Biochemist: The target is the bacterial sporulation transcriptional regulator SpoIIID: MQDYIEQRVVEIGKYILATRATVRQVARFFGVSKSTVHKDVTDRLPRINQKMAKEVKKVLEHNKAERHLRGGEATRQKFLRLRQKST

The starting binder is an antibody Fv: VH: QVQLQQSGGGSVKPGGSLKLSCSASGFNIAVTSMSWVRQTPEKRLEWVASMYASGEARYPDTVKGRFTISRDTVKNIVYLQMSSLRSEDTAMYYCVRRRIFKSYWGQGTTVTVSS VL: DVLLTQTPLSLPVSLGEQASISCRSSQSLLDDDYLFFFEWYLQKPGQSPKLLIYKASNRASGVPDRFSGSGSGTDFTLKISRVEAEDLGIYYCFQQFEKTLTFGGGTKLEIK

Folding the sequences together gives this model.
Amino acid sequence: MQDYIEQRVVEIGKYILATRATVRQVARFFGVSKSTVHKDVTDRLPRINQKMAKEVKKVLEHNKAERHLRGGEATRQKFLRLRQKST
Amino acid sequence: QVQLQQSGGGSVKPGGSLKLSCSASGFNIAVTSMSWVRQTPEKRLEWVASMYASGEARYPDTVKGRFTISRDTVKNIVYLQMSSLRSEDTAMYYCVRRRIFKSYWGQGTTVTVSS
Amino acid sequence: DVLLTQTPLSLPVSLGEQASISCRSSQSLLDDDYLFFFEWYLQKPGQSPKLLIYKASNRASGVPDRFSGSGSGTDFTLKISRVEAEDLGIYYCFQQFEKTLTFGGGTKLEIK
């Protein structure tokens, strides 16, 4: 693994832990593709710093779960409000 | 410790060229985005160039085709080559690294374009 | 391109008073990705600009809690609960929209 790639992977990991950024937000900030970010944090980071990789994985899984819950809950709350309003 | 040390400014006539340098220490410029931002005499801040970790460069339309951002990753230096300079390019030019919870700005380099 | 309009251009205050600075975006920043990159900077006299607020409402390292940012959509506000002498300077709002960086025109905070 080239030295600058290892340094980028660690910087991406730190950024995610500090900001709770999504893969898309990381890609925009660093100017790399979403697939590069995903490979950096899922394949490369565990080989460099396993503890950081586990913590980063928690953040990314939380972001994914939160997006799913928000979508479903937002739709449910909208439907409930419309029903209450019509009464 | 992160430091950005700038050089290469000066006075030129319209149509002239200058090359600004930004020497970085404490981090590798290849792993992050680097930008040039200028401050006009009226104290407006204007983005003029970015170099991303991928090596991609981006510019606003106001300088596209006249300014080129480049880097030397061995020397850890970011450059701004300015050509076809106009009076409205007169400004203090900053080299900038945006990072987690903080941004790092060089000390600024003055460029004056006047007849 | 996104335009950021700051008001007021000059804000005279007395020490200890509250200050409020507004930034209006020409495009809605409701997309979480774009709101994520909304920032405030302070440039003190004779210094380079420094990051004050990131993600619209989060204080940067070493920024006192008397600074607060708020807003979404097109309207953003920076408040200073009690102005101190070290708060004087020019405040800029900032947005990254895709790969374009945009600053507001600036607001000079100065003593009455």

Where do they meet?

Structural biologist: On a mostly helical surface spanning target Tyr4 to Val32, with both aromatic and charged side chains. I'll mark binder residues VH or VL, numbered sequentially along each chain; unmarked residues are the target's. All structures and binding effects here are computed estimates, still to be confirmed by experiment.

Biochemist: Call the best design so far the reference. What would you anticipate from VL E98W?

Structural biologist: A decline in predicted binding. VL Glu98, in CDR-L3, forms a salt bridge with target Arg28. With tryptophan, the complex can't be modelled reliably. Losing the charge pair is a plausible cause, though the added bulk may matter too.

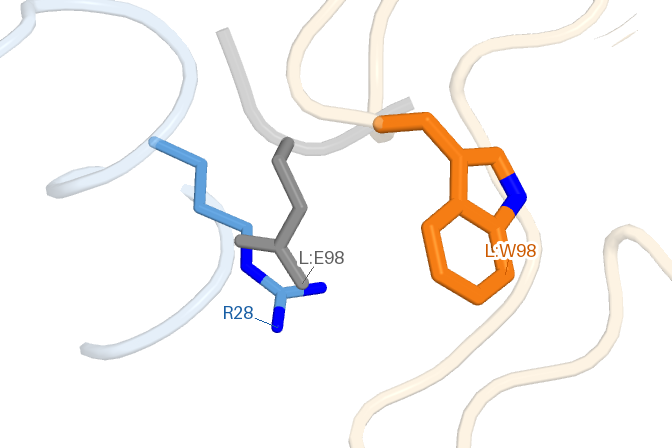
VL E98W is overlaid on the earlier design's pose near Arg28, with the old side chain gray, the new one orange and the target blue. Only one of the repeated predictions is pictured each time, with dashes for its possible hydrogen bonds; a bond that most other predictions lack is treated as absent in the text.

Biochemist: Would VH R99W be worth keeping?

Structural biologist: Yes, predicted binding improves greatly, and this becomes the reference. VH Arg99, in CDR-H3, pairs with target Glu11 but sits near the like charge of Lys14. Tryptophan instead lies against Glu11, Tyr15, Phe29 and Phe30, while VH Val31, Ala53 and Phe101 gain contacts. Covering that aromatic patch and removing the repulsion apparently outweigh the salt bridge.

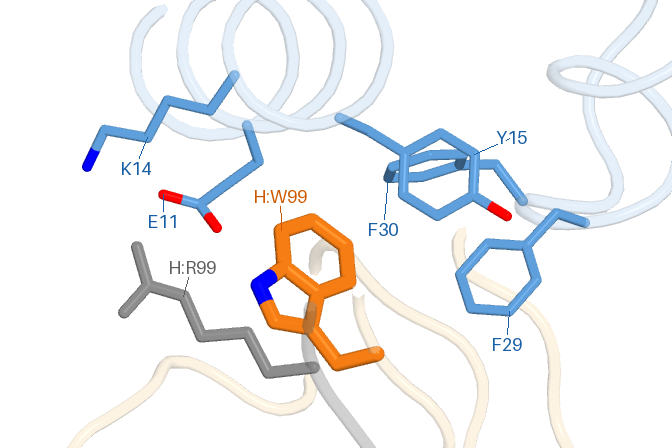
VH R99W is shown with target Glu11, Lys14, Tyr15, Phe29 and Phe30.

Biochemist: What happens to affinity with VH V31T/W99S plus VL E98Q?

Structural biologist: It is predicted to fall sharply, and no dependable pose emerges. In the reference, VH Val31 in CDR-H1 touches target Gln7, Arg8 and Glu11, VH Trp99 covers the aromatic patch, and VL Glu98 pairs with Arg28. All three change together, so this design can't apportion blame.

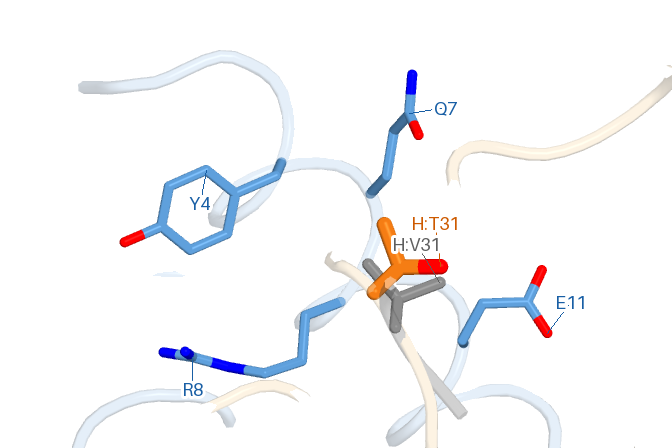
VH V31T is shown with target Tyr4, Gln7, Arg8 and Glu11.

Biochemist: Rank VH F27L against the reference: which binds more strongly?

Structural biologist: The reference, by prediction. Neither side chain at this CDR-H1 position contacts the target consistently, yet VH Tyr52, Ala53 and Trp99 lose their respective packing against Phe29, Phe30 and Glu11. The ring may support the binding loops from within.

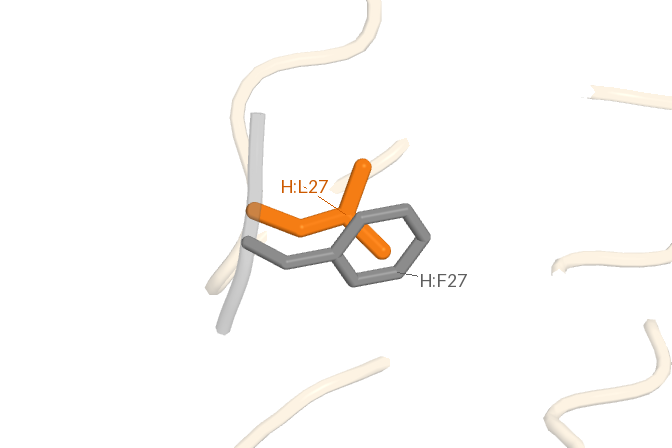
VH F27L is shown, with no target residue close enough to draw.

Biochemist: Will the target be bound less tightly after VH W99S alone?

Structural biologist: Yes, far less tightly, the prediction says, and the binder's placement becomes uncertain. Serine is presumably too small to replace tryptophan against Glu11 and the aromatic patch. This mutation could suffice to explain the triple mutant's decline, though that doesn't clear the other two.

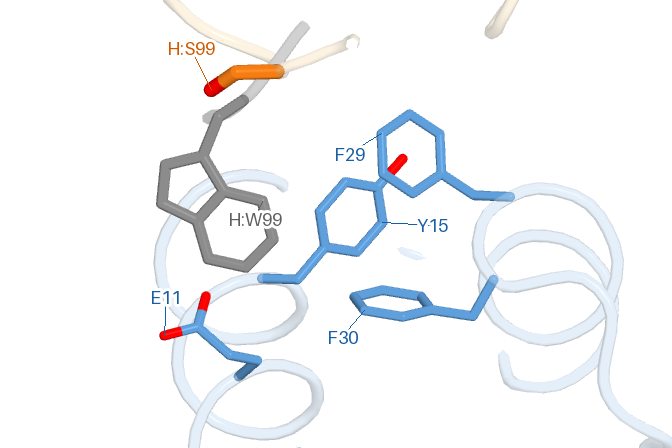
VH W99S is shown with target Glu11, Tyr15, Phe29 and Phe30.

Biochemist: Does VH W99Y make the association less stable?

Structural biologist: Yes, the modelled association weakens. Tyrosine keeps the contacts with target Glu11 and Tyr15 but misses Phe29 and Phe30. One ring seems to do only part of the work of tryptophan's two.

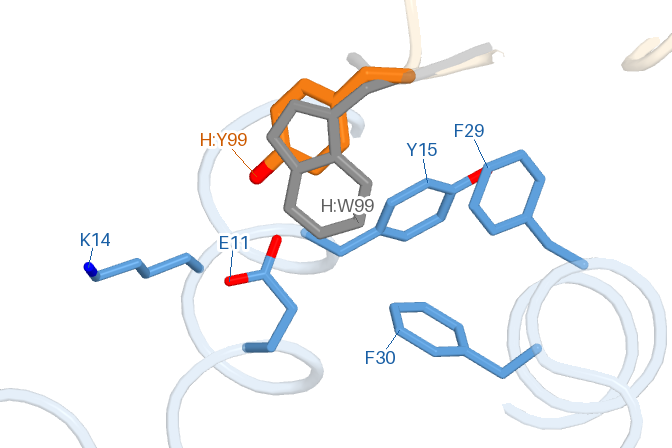
VH W99Y is shown with target Glu11, Lys14, Tyr15, Phe29 and Phe30.

Biochemist: What would you expect from VL F36L?

Structural biologist: A large decline in computed binding. VL Phe36, in CDR-L1, rests against target Ala21 and Gln25; leucine retains only Gln25. VH Tyr52 and Ala53 also lose packing against Phe29 and Phe30. The flat ring probably fits this surface better than a branched chain.

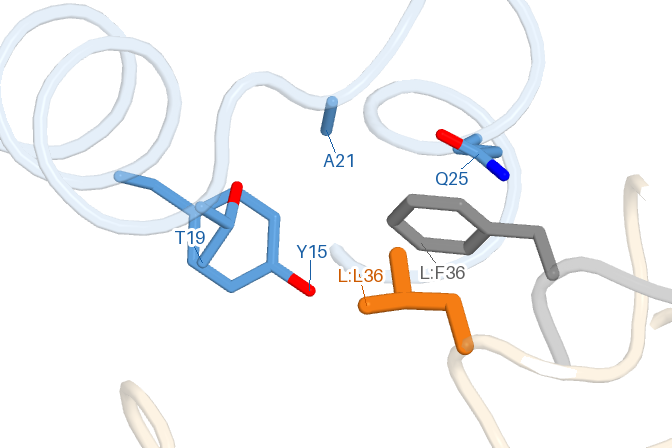
VL F36L is shown with target Tyr15, Thr19, Ala21 and Gln25.

Biochemist: Is VH Y52E worth adopting?

Structural biologist: Yes, predicted binding improves, making it the new reference. VH Tyr52, in CDR-H2, touches target Phe29, Phe30 and Gly31; glutamate touches only Gly31. Nearby, VH Ser54 gains a backbone-to-backbone hydrogen bond with Gly31 and packing against Val32. A closer fit to that loop may help, but VH Val31, Ser33 and Ala53 each lose a contact, so the explanation is incomplete.

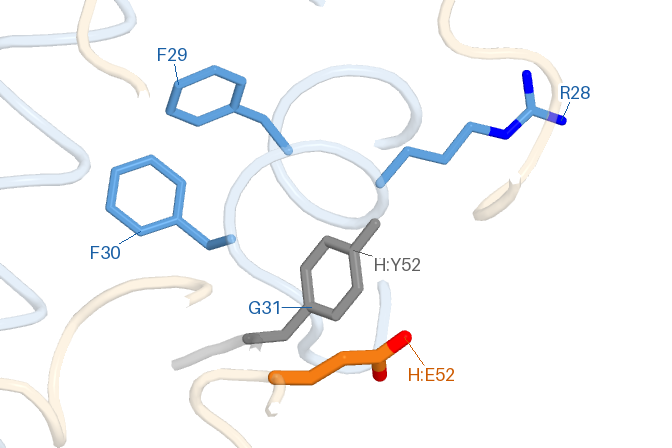
VH Y52E is shown with target Arg28, Phe29, Phe30 and Gly31.

Biochemist: How does affinity respond to VH S33A/W99R with VL E98G?

Structural biologist: Predicted affinity falls. VH Ala33, in CDR-H1, makes a backbone hydrogen bond with target Phe30, which serine only grazes. But VH Arg99 trades aromatic packing for the Glu11 salt bridge, and VL Gly98 gives up the bridge to Arg28. Those losses fit earlier designs, although no mutation is isolated here.

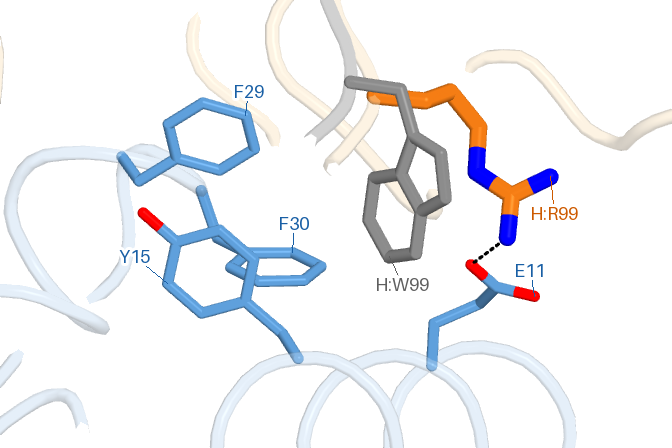
VH W99R is shown with target Glu11, Tyr15, Phe29 and Phe30.

Biochemist: Which binds more strongly, VH R98M or the reference?

Structural biologist: The reference, by a wide predicted margin. VH Arg98, in CDR-H3, lies against target Phe29, and methionine yields no trustworthy pose. Arginine's flat, charged tip can interact favorably with aromatic rings, which may be what methionine lacks.

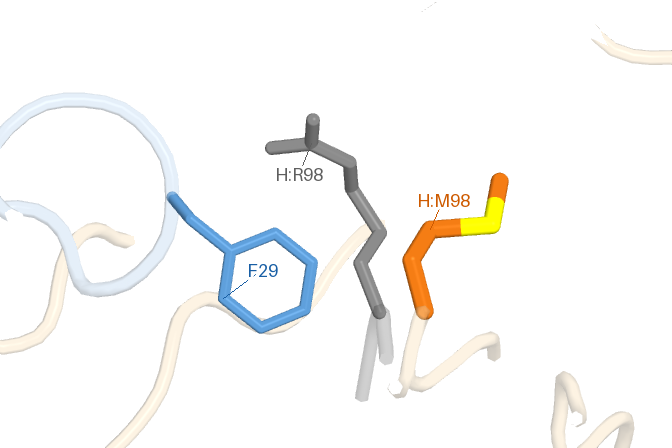
VH R98M is shown with target Phe29.

Biochemist: With VH Glu52 now in place, does VH F27L loosen binding?

Structural biologist: Yes, predicted binding is much looser. Again neither residue has a lasting target contact, but VH Ser54 loses Val32, and VL Asp31 loses a salt bridge with Arg24. That suggests an indirect structural role in both backgrounds.

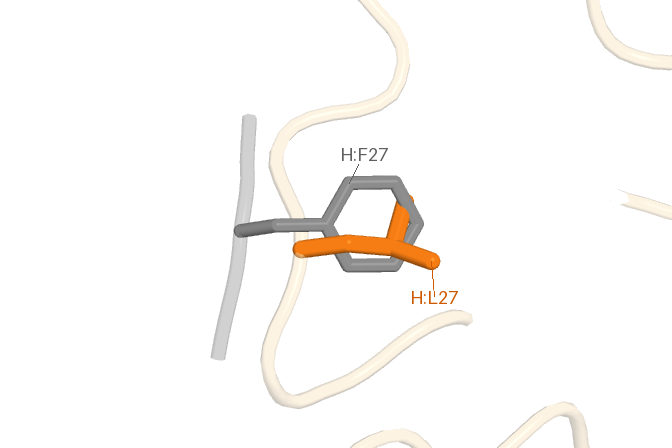
VH F27L is shown, with no target residue within drawing range.

Biochemist: Does VH E52N destabilize the association?

Structural biologist: Yes, severely in the prediction. VH Glu52 touches target Gly31, while asparagine leaves the pose unresolved. Charge or length might matter, but glutamate shows no salt bridge, and the contacts don't explain so large a drop.

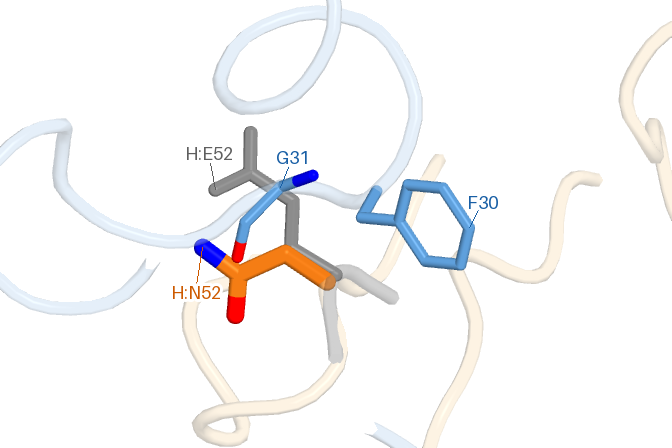
VH E52N is overlaid on the earlier design's pose beside target Phe30 and Gly31.

Biochemist: What outcome would you anticipate for VL F36W?

Structural biologist: A steep decline in predicted binding. In this reference, VL Phe36 meets target Tyr15, Thr19, Ala21 and Gln25. Tryptophan keeps them all and adds a hydrogen bond to Tyr15. However, VL Asp33 loses its bonds to Arg24 and Gln25, and VH Ile100 loses Thr19. The larger ring may displace its neighbors; taken with leucine, that suggests a narrow tolerance for size and shape.

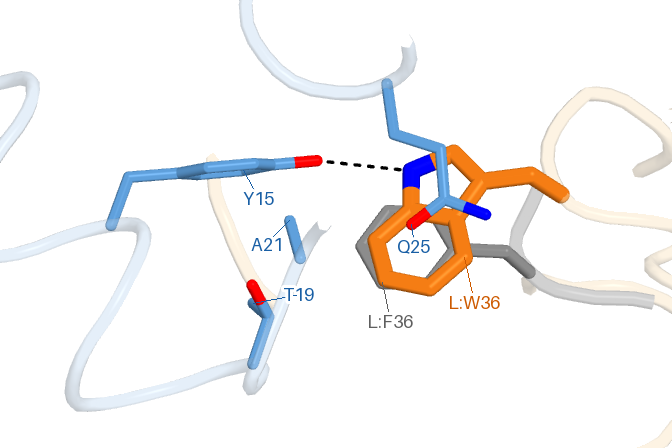
VL F36W is shown with target Tyr15, Thr19, Ala21 and Gln25.

Biochemist: Would you keep VH R98G?

Structural biologist: No, computed binding is far weaker. Glycine hardly reaches target Phe29, where arginine packs, and VH Ala53 and Ser54 lose contacts along Phe30 to Val32. Added flexibility could contribute, but methionine's decline too points toward arginine's own chemistry.

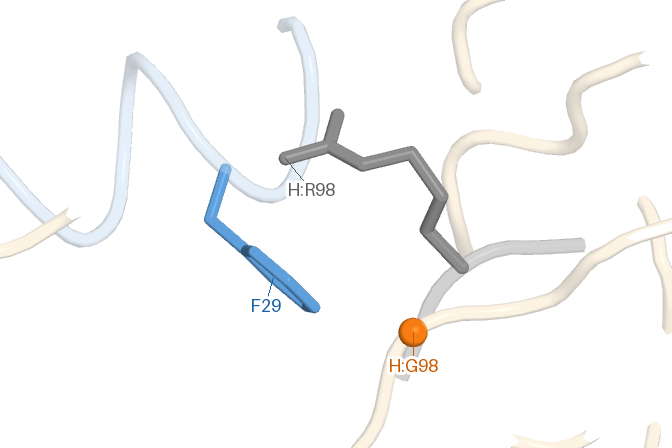
VH R98G is shown with target Phe29.

Biochemist: What does VH A30G/V31A/I100V do to affinity?

Structural biologist: Predicted affinity rises, and all three mutations enter the reference. In CDR-H1, VH Gly30 just brushes target Tyr4, as alanine does, while VH Ala31 keeps Gln7 and Arg8 but releases Tyr4. In CDR-H3, VH Val100 retains isoleucine's contacts with Tyr15, Ala18 and Thr19.

VH Asn28 and framework VH Thr73 now meet Tyr4, perhaps because smaller side chains make room. Meanwhile, VH Asn28 loses its hydrogen bond to Gln7, and VH Trp99 leaves Phe29 and Phe30, so those contacts appear dispensable here. No single mutation can take the credit.

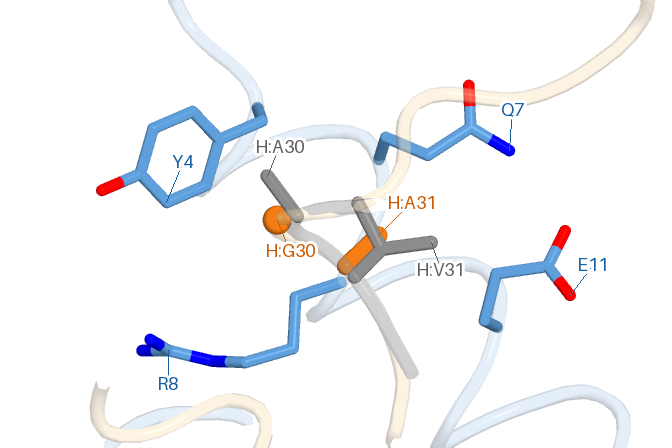
VH A30G/V31A is shown with target Tyr4, Gln7, Arg8 and Glu11.

Biochemist: How does VH F27L/W99S plus VL Q96H rank against the reference?

Structural biologist: The reference is predicted to bind far more strongly. VH Ser99 loses tryptophan's packing against target Glu11, Lys14 and Tyr15, and VH Leu27 only skims Gln7. In CDR-L3, VL His96 touches Phe29, replacing glutamine's hydrogen bond to the Arg28 backbone. Both VH mutations hurt individually in earlier designs, so histidine's own effect is unknown.

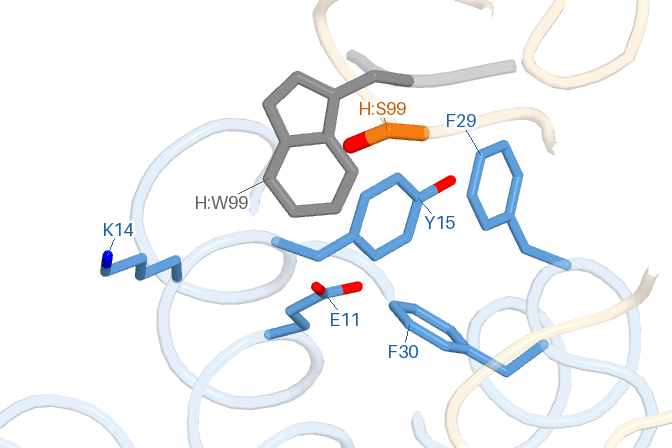
VH W99S is shown with target Glu11, Lys14, Tyr15, Phe29 and Phe30.

Biochemist: Which design is best overall?

Structural biologist: The one carrying VH A30G/V31A/Y52E/R99W/I100V, with VL unchanged. Its interface is confidently modelled, and its predicted binding is far better than the starting design's. Its sequence is: VH: QVQLQQSGGGSVKPGGSLKLSCSASGFNIGATSMSWVRQTPEKRLEWVASMEASGEARYPDTVKGRFTISRDTVKNIVYLQMSSLRSEDTAMYYCVRRWVFKSYWGQGTTVTVSS VL: DVLLTQTPLSLPVSLGEQASISCRSSQSLLDDDYLFFFEWYLQKPGQSPKLLIYKASNRASGVPDRFSGSGSGTDFTLKISRVEAEDLGIYYCFQQFEKTLTFGGGTKLEIK

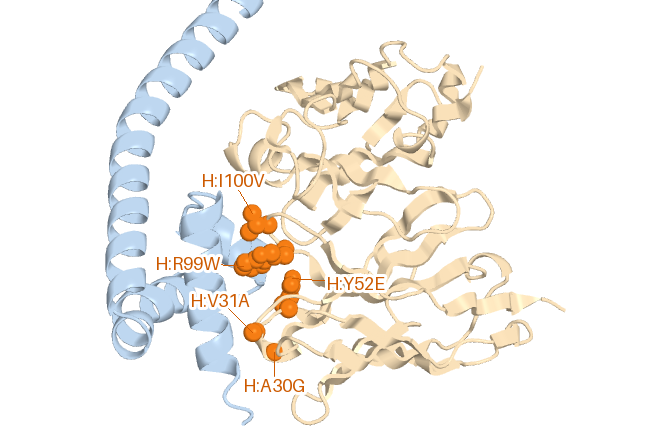
The whole final complex shows the target in pale blue, the binder in pale orange and side chains that differ from the start as orange spheres.

Biochemist: So what does this target want from a binder?

Structural biologist: The predictions favor tryptophan at VH 99 against target Glu11 and Tyr15, arginine at VH 98 against Phe29, and phenylalanine at VL 36 beside Ala21 and Gln25. They also favor glutamate at VH 52, with VH Ala53 and Ser54 bonding to the backbone of Phe30 and Gly31, and smaller residues at VH 30, 31 and 100 as a set.

Complementary charges complete the modelled interface: VL Glu98 meets target Arg28, VL Asp33 meets Arg24 and Arg28, and VH Arg97 meets Glu11, though the latter two positions are untested.

The predictions argue against shrinking VH Trp99, replacing VH Arg98, resizing VL Phe36, putting asparagine at VH 52 or giving up the acid at VL 98. They also favor keeping VH Phe27, which seems to matter without steadily touching the target.